# Side-chain recognition between a minibinder and a Truepera antitoxin

A tryptophan on a helix near the C-terminus was the most distinctive residue of the site on this target, an antitoxin from Truepera. The starting design, a 94-residue minibinder, laid helices against this region and paired a short strand with one of the target's own.

Target sequence: MKRVGVREFKTKATALIAEERALVIEKHGKPVGFYIPLQQKDKAKAREAAERLEQALAGILQRTGLTREEFEQAWDEAGRHGA

Starting binder: QSLLENLLKNKSLRKLLKEKKPDDPEVISLMEEIIEMYINMRQIVFAFSGSKSKKIKKLKKRAEFIGKFLKEFAKEVRKKQGIPFSIIFEEDLQ

The two are predicted to dock like this:
């Protein structure tokens, strides 16, 4: 994820927002926040989004030690309560 | 119950979020992946917004939960660590 300083974010906000990407906001080299963009209004981006979702999921599984099966089971359980 | 609520029952994830500082590289890296998951879930939901699929409806509900989790995480960091920490959503800018 791209990292930007608080001062750069403040002074270049319009240009950074136009990049339509998530940012880590840092102060003195330490994370102090995130910026989260809106979804892009291009429905053709769905395939790229699906690929990126799978990459992010793989990263979560690796960092947490969950298996894919444990994740899928958690997904099913949440869906039952959401119905 | 959401996917993240069930994942927070995981010992390693709960330990990480309770026992590490919010600026810890491990916490930040996990938050980056959760945010990437959230953004791409919203993108898929938008792309299939005309769909009546139960799969898309479920994905939308989970994206909404993750959004709430992110807001609560930022609030918790500010409260317990006494430091300014923000998650800025573009939709909240005017």
């Amino acid at each position: 994820m791209k990292r930007v300083g608080v001062r750069e974010f403040k002074t270049k906000a319009t240009a950074l927002i136009a990049e339509e990407r998530a940012l880590v906001i840092e102060k003195h080299g330490k994370p102090v926040g995130f910026y989260i963009p809106l979804q892009q209004k291009d429905k053709a981006k769905a395939r790229e989004a699906a690929e990126r979702l799978e990459q992010a999921l793989a990263g979560i599984l690796q960092r947490t030690g969950l298996t894919r099966e444990e994740f899928e089971q958690a997904w099913d359980e949440a869906g039952r309560h959401g119905a | 119950q959401s996917l993240l609520e069930n994942l927070l029952k995981n010992k390693s994830l709960r330990k990480l979020l309770k026992e590490k500082k919010p600026d810890d590289p491990e916490v930040i890296s996990l938050m980056e992946e959760i945010i990437e998951m959230y953004i791409n879930m919203r993108q898929i939901v938008f792309a299939f917004s005309g769909s009546k699929s139960k799969k898309i409806k479920k994905l939308k509900k989970r994206a909404e939960f993750i959004g709430k989790f992110l807001k609560e995480f930022a609030k918790e960091v500010r409260k317990k660590q006494g430091i300014p920490f923000s998650i800025i959503f573009e939709e909240d800018l005017q």

All structures and outcomes were computed rather than measured, with the effect of each change inferred from a predicted interface. Every step altered the template, meaning the best binder so far.

Step 1. Binder Glu33 went to Trp, Gln43 to Asn and Phe89 to Trp. Glu33 had formed a salt bridge with target Arg63, Gln43 had hydrogen-bonded to the target's Gln40 backbone, and Phe89 had touched target Ile36. The modelled variant seemed a far weaker binder. Trp33 spread along the target helix without the salt bridge, and the shorter Asn43 lost its hydrogen bond, though no single change could be blamed.

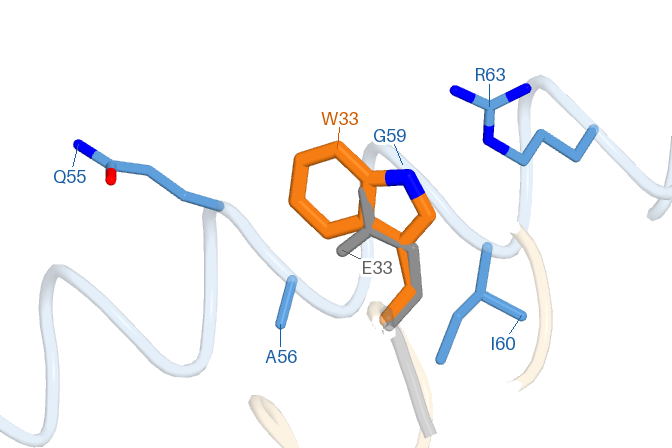
Binder Glu33 to Trp beside target Gln55, Ala56, Gly59, Ile60 and Arg63, with the old side chain gray, the new one orange and target residues blue. The close-ups each come from a single predicted structure, whose polar contacts are dashed; the discussion ignores those that don't recur across predictions.

Step 2. Binder Asn10 went to Pro, Phe46 to Ser and Ser86 to Pro. They had, respectively, touched target Leu66, lain against target Gln39, Lys41 and Lys43, and paired with the target strand. Binding was predicted to be looser. Pro10 and Ser46 kept little contact, and Pro86, lacking an amide hydrogen, lost the backbone bond to target Val32. Any of these losses could have mattered.

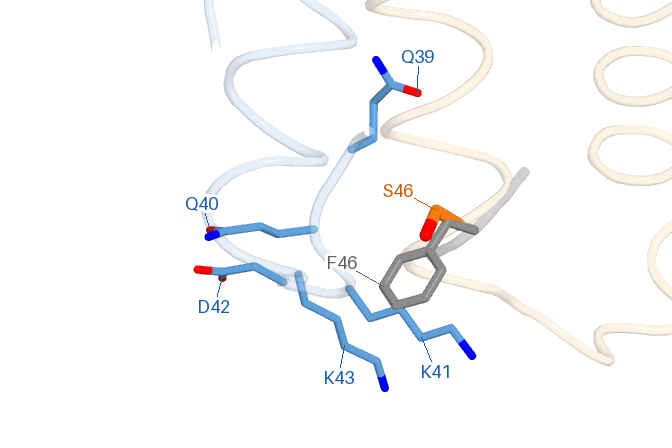
Binder Phe46 to Ser beside target residues Gln39 to Lys43.

Step 3. Binder Phe65, which had no lasting target contact, went to Leu, and Ile87, which rested on target Phe34 and Ile36, went to Phe. A gain in affinity was predicted, and this variant became the template. Leu65 reached target Trp75 and Ala78, while Phe87 kept the same partners. Either might have improved the nonpolar fit.

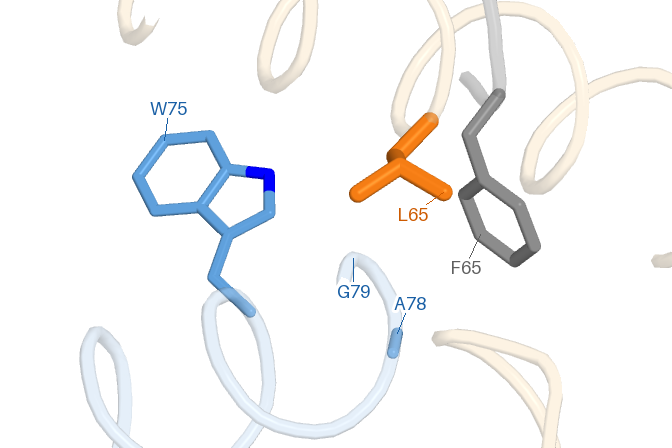
Binder Phe65 to Leu beside target Trp75, Ala78 and Gly79.

Step 4. Binder Leu30 went to Arg and Ile35 to Leu. The first had touched target Ile60 and Thr64, the second target Met1, Phe34 and Ile36. The variant was computed to be a weaker binder than the template. Arg30 placed a positive charge near target Arg63, and Leu35 retained only target Phe34, suggesting both repulsion and poorer packing.

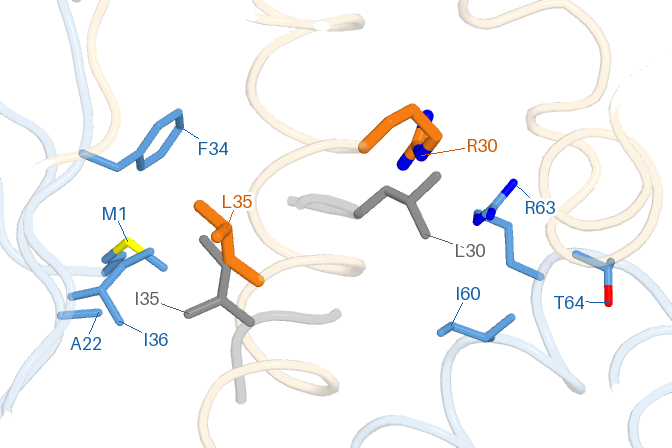
Binder Ile35 to Leu and Leu30 to Arg among target Met1, Phe34, Ile36, Ile60, Arg63 and Thr64.

Step 5. Binder Asn6, hydrogen-bonded to the backbone of target Ala74, went to Glu. The variant was expected to bind about as tightly as the template, which stayed in place. Glu6 lost that bond and met the like-charged target Glu77, apparently at little net cost.

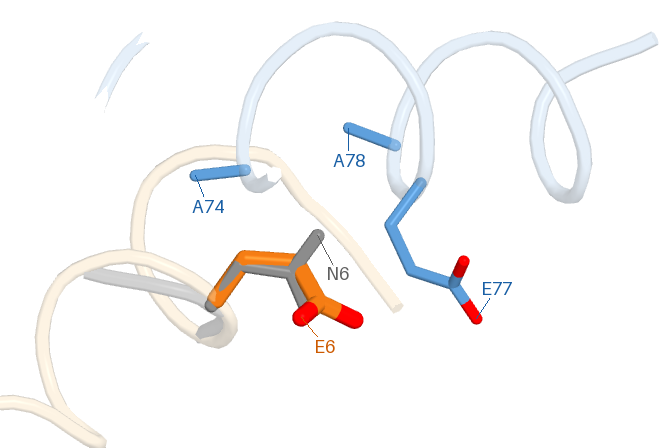
Binder Asn6 to Glu beside target Ala74, Glu77 and Ala78.

Step 6. Binder Leu7 went to Ile, Arg62 to His and Glu90 to Gln. Leu7 had touched target Phe71, Arg62 had made salt bridges with target Glu72 and Asp76, and Glu90 had hydrogen-bonded to target Tyr35. In the model, the variant seemed much weaker. Ile7 shifted to target Trp75, and His62 traded the salt bridges for a hydrogen bond to target Asp76. Gln90 kept its contacts, so lost charge pairing at position 62 was a plausible, unisolated cause.

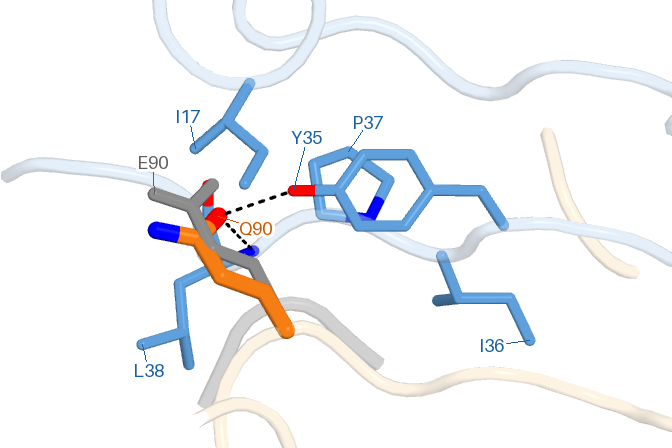
Binder Glu90 to Gln beside target Ile17 and Tyr35 to Leu38.

Step 7. Binder Ile35 went to Ala, Arg62 to Leu and Glu90 to Val. These had supplied packing against target Met1, Phe34 and Ile36, the salt bridges to target Glu72 and Asp76, and the bond to target Tyr35. Predicted binding was far looser. Ala35 reached only target Phe34, and the nonpolar replacements could make neither side-chain interaction, so the damage may have been shared.

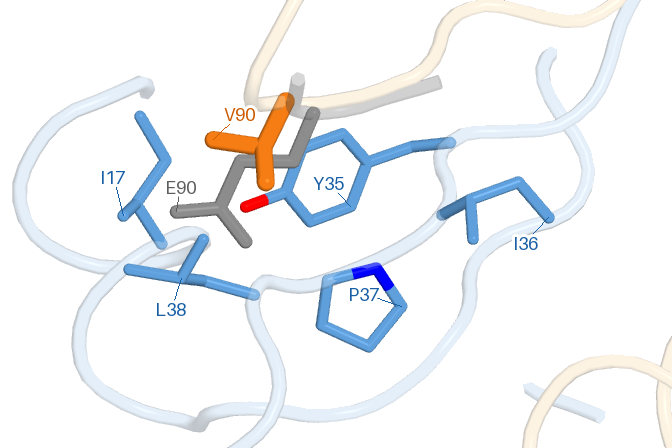
Binder Glu90 to Val beside target Ile17 and Tyr35 to Leu38.

Step 8. Binder Ile35, seated on target Met1, Phe34 and Ile36, went to Met, and Pro84, which grazed target Val32, went to Phe. A large loss in affinity was predicted. Met35 missed target Ile36, Phe84 found no stable partner, and binder Ile28 and Met31 left target Phe34. A poorer fit at 35 or a loop loosened without proline could have been responsible.

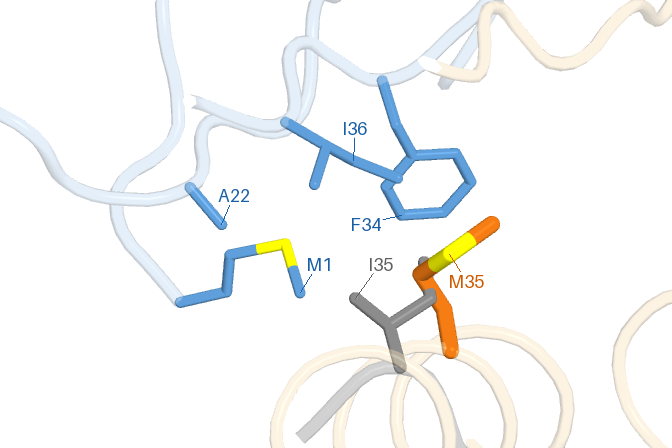
Binder Ile35 to Met beside target Met1, Ala22, Phe34 and Ile36.

Step 9. Binder Asn10, a loop residue touching target Leu66, went to Tyr. The variant was computed to be a stronger binder and became the template. Tyr10 kept target Leu66 and also reached target Glu70, so the gain from this lone change probably came from the ring's broader surface.

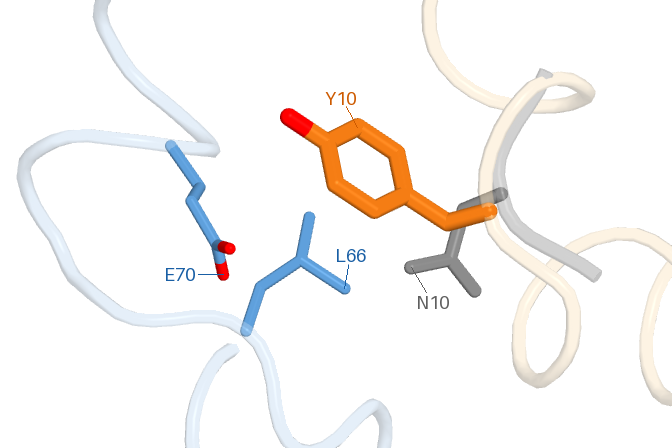
Binder Asn10 to Tyr beside target Leu66 and Glu70.

Step 10. Binder Asn40 went to Arg, Ile66 to Ala and Ile88 to Val. Asn40 had lain against target Ala49, Arg52 and Leu53, Ile66 against target Trp75, and Ile88 against target Tyr35. The variant was expected to bind far less tightly. All kept those partners, but Arg40 brought like charge to target Arg52, and the smaller side chains presumably buried less surface.

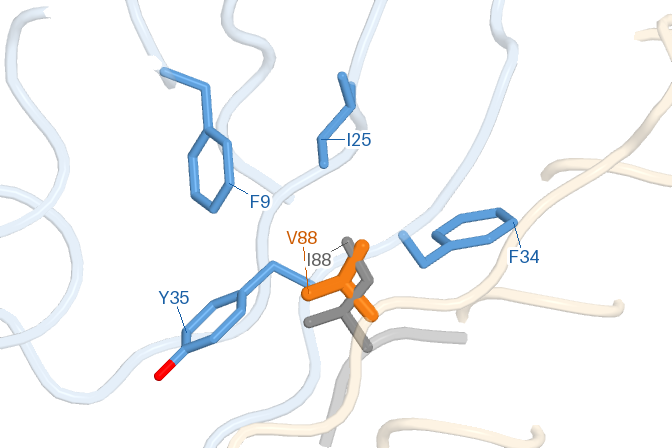
Binder Ile88 to Val beside target Phe9, Ile25, Phe34 and Tyr35.

Step 11. Binder Arg42, in only glancing contact with target Pro37, Leu38 and Gln39, went to Gln. The modelled variant seemed weaker. Gln42 held no lasting contact, and nearby binder Gln43 and Phe46 lost touch with target Gln40 and Lys43, respectively. Arginine may have steadied this region, but its own sparse contacts did not explain the result.

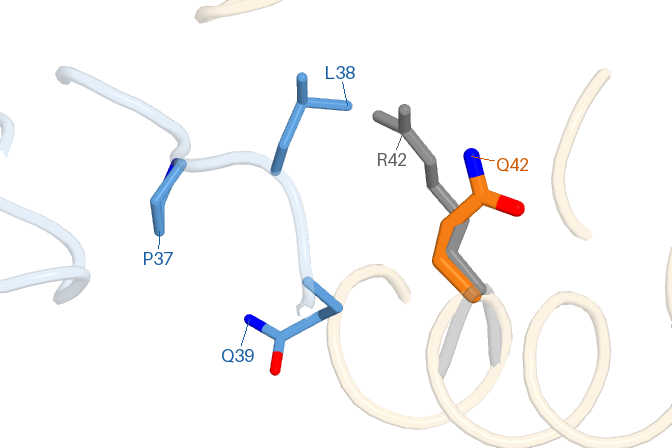
Binder Arg42 to Gln beside target Pro37, Leu38 and Gln39.

Step 12. Binder Ile34 went to Phe, Ile35 to Val and Phe46 to Val. Ile34 had touched target Ile60; Ile35, target Met1, Phe34 and Ile36; and Phe46, target Gln39, Lys41 and Lys43. Binding was predicted to be tighter, and all three changes entered the template. The binder's new Phe34 reached target Phe71, a plausible but unisolated source of the gain. Val35, β-branched like isoleucine, kept its partners, while Val46 gave up target Lys43.

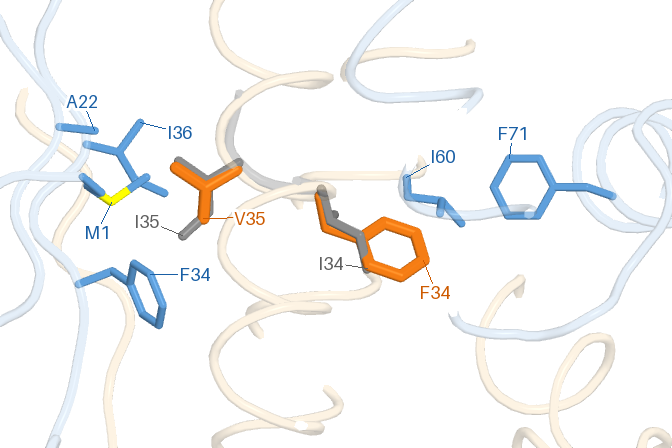
Binder Ile35 to Val and Ile34 to Phe among target Met1, Phe34, Ile36, Ile60 and Phe71.

Step 13. Binder Asp23, which brushed target Lys30 and Pro31, went to Trp, and Val46, against target Gln39 and Lys41, went to Tyr. Affinity was predicted to match the template's, and neither change was kept. Trp23 settled onto the same pair and Tyr46 regained target Lys43, suggesting that extra bulk at these largely polar margins was worth little.

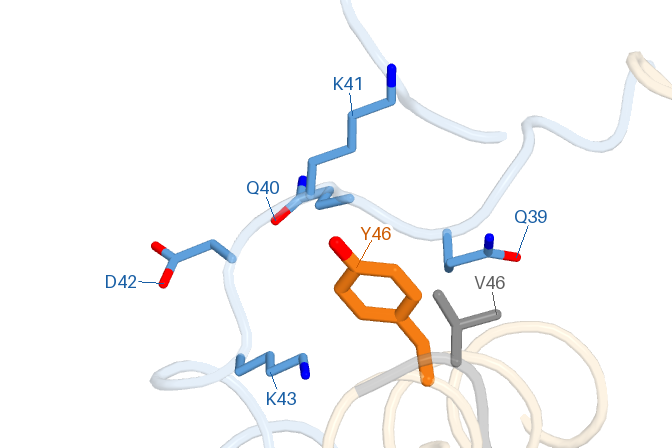
Binder Val46 to Tyr beside target residues Gln39 to Lys43.

Step 14. Binder Tyr10, lying on target Leu66 and Glu70, went to Phe. The variant was computed to be an equally effective binder, and the template kept Tyr. Phe10 had the same partners, implying that the ring mattered and the hydroxyl was dispensable.

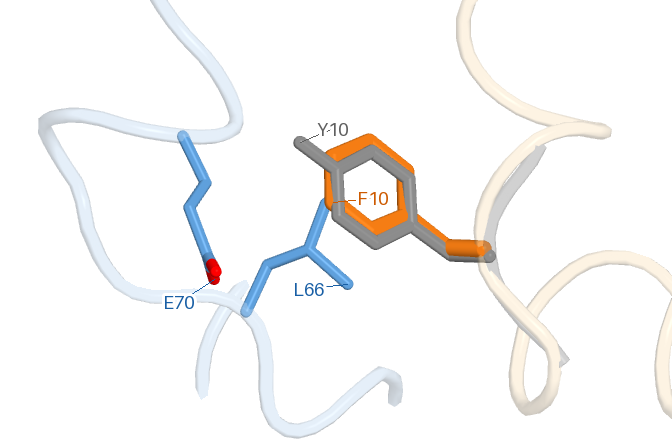
Binder Tyr10 to Phe beside target Leu66 and Glu70.

Step 15. Binder Leu16 went to Lys, Ser29 to Ala and Gln43 to Leu. Leu16 had skimmed target Arg63 and Thr64, Ser29 had touched target Arg63, and Gln43 had bonded to the target's Gln40 backbone. The variant was expected to bind about as tightly, and was not kept. Lys16 and Ala29 scarcely met the target. Leu43 lost the bond but still covered target Gln39, Lys45 and Ala49, unlike the earlier Asn, hinting that packing mattered more here.

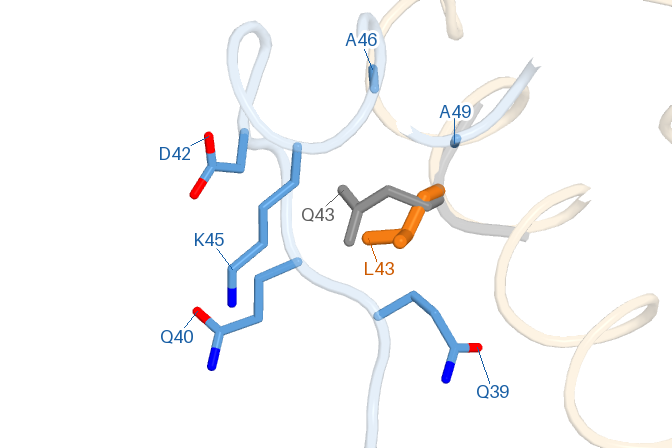
Binder Gln43 to Leu beside target Gln39, Gln40, Asp42, Lys45, Ala46 and Ala49.

Step 16. Binder Leu30 went to Ile, Phe87 to Leu and Glu90 to Lys. Leu30 had touched target Ile60, Arg63 and Thr64, Phe87 had covered target Phe34 and Ile36, and Glu90 had bonded to target Tyr35. The modelled variant seemed far weaker. Ile30 lost target Ile60, Leu87 lost target Ile36, and Lys90 lost the tyrosine bond; each may have contributed.

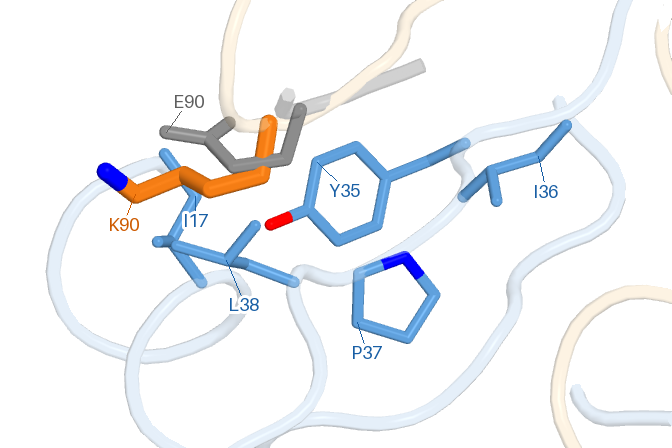
Binder Glu90 to Lys beside target Ile17 and Tyr35 to Leu38.

Step 17. Binder Glu32, salt-bridged to target Arg3, went to Val, and Asn40, against target Ala49, Arg52 and Leu53, went to Tyr. Predicted binding was indistinguishable from that of the template, which was retained. Val32 still touched target Met1 and Phe34, and Tyr40 kept the same partners. Either the salt bridge mattered little or the tyrosine offset its loss.

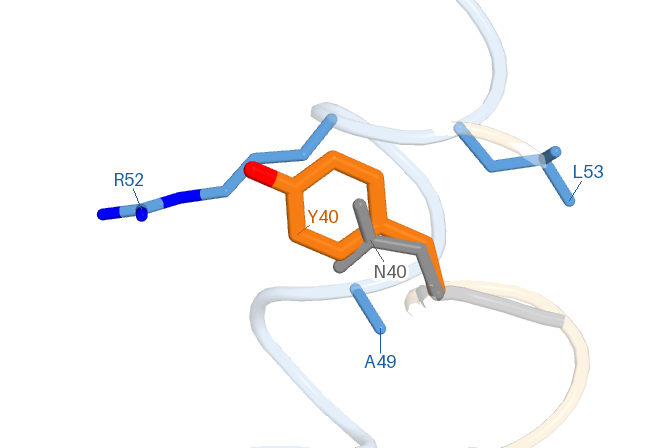
Binder Asn40 to Tyr beside target Ala49, Arg52 and Leu53.

Step 18. Binder Glu32, the partner of target Arg3, went to Lys, and Phe87, spanning target Phe34 and Ile36, went to Leu. A loss in affinity was predicted. Lys32 set like charge beside target Arg3, and Leu87 again fell short of target Ile36. Repulsion, thinner packing or both could have accounted for it.

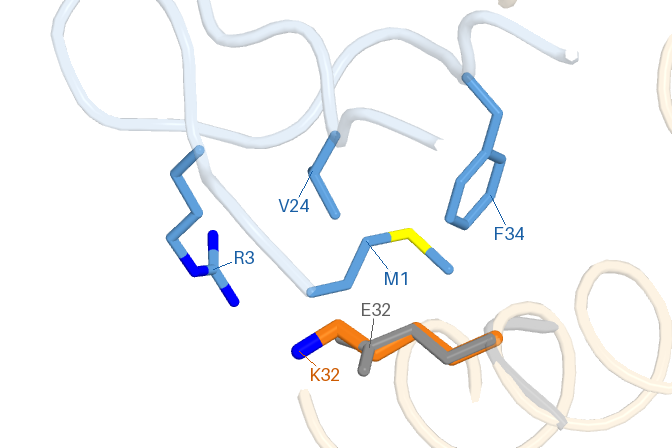
Binder Glu32 to Lys beside target Met1, Arg3, Val24 and Phe34.

Step 19. Binder Phe89, a strand residue resting on target Ile36, went to Leu. The variant was computed to be a weaker binder. Leu89 still touched target Ile36, so the contacts gave no clear explanation; the phenyl ring may have fitted more closely or better supported the strand.

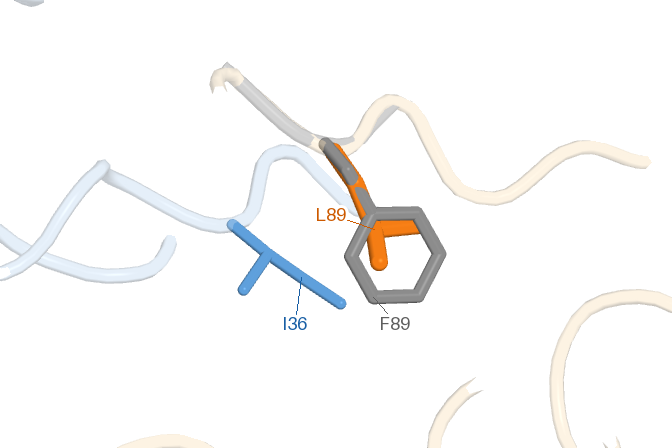
Binder Phe89 to Leu beside target Ile36.

The best design was the template from step 12, predicted to bind far better than the start through a confidently modelled interface. It carried Asn10 to Tyr, Ile34 to Phe, Ile35 to Val, Phe46 to Val, Phe65 to Leu and Ile87 to Phe.

Final binder: QSLLENLLKYKSLRKLLKEKKPDDPEVISLMEEFVEMYINMRQIVVAFSGSKSKKIKKLKKRAELIGKFLKEFAKEVRKKQGIPFSFIFEEDLQ

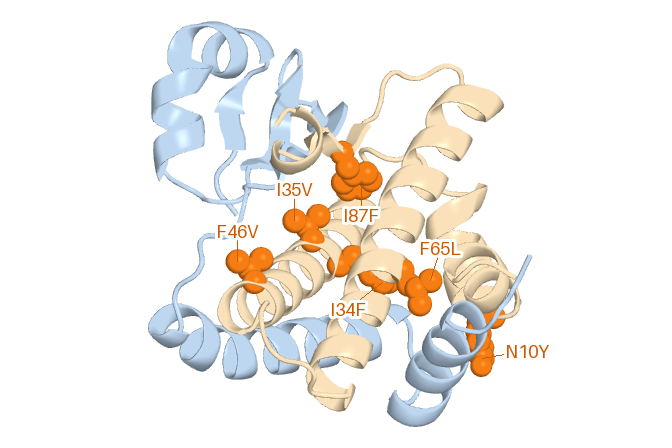
The whole final complex, with the target pale blue, the binder pale orange and side chains differing from the start as orange spheres.

The predictions favored nonpolar coverage of two target surfaces. On the helices around target Ile60, Leu66, Phe71 and Trp75, that meant an aromatic ring at binder position 10, with Leu30, Phe34 and Leu65. On the strand bearing target Phe34 and Ile36, it meant β-branched Val or Ile at binder position 35, Phe at 87 and 89, and intact backbone pairing through 86, 88 and 90.

Among polar binder residues, they favored keeping Arg42, Arg62 opposite target Glu72 and Asp76, Glu33 opposite target Arg63, and Glu90 beside target Tyr35, though only Arg42 was changed alone. Binder positions 6, 23 and 46 appeared more tolerant. Judging from combined changes, the features to avoid were proline in the pairing strand, side chains that lost touch with target Ile36, and positive charge at binder positions 30, 32 and 40, which faced the target's arginines.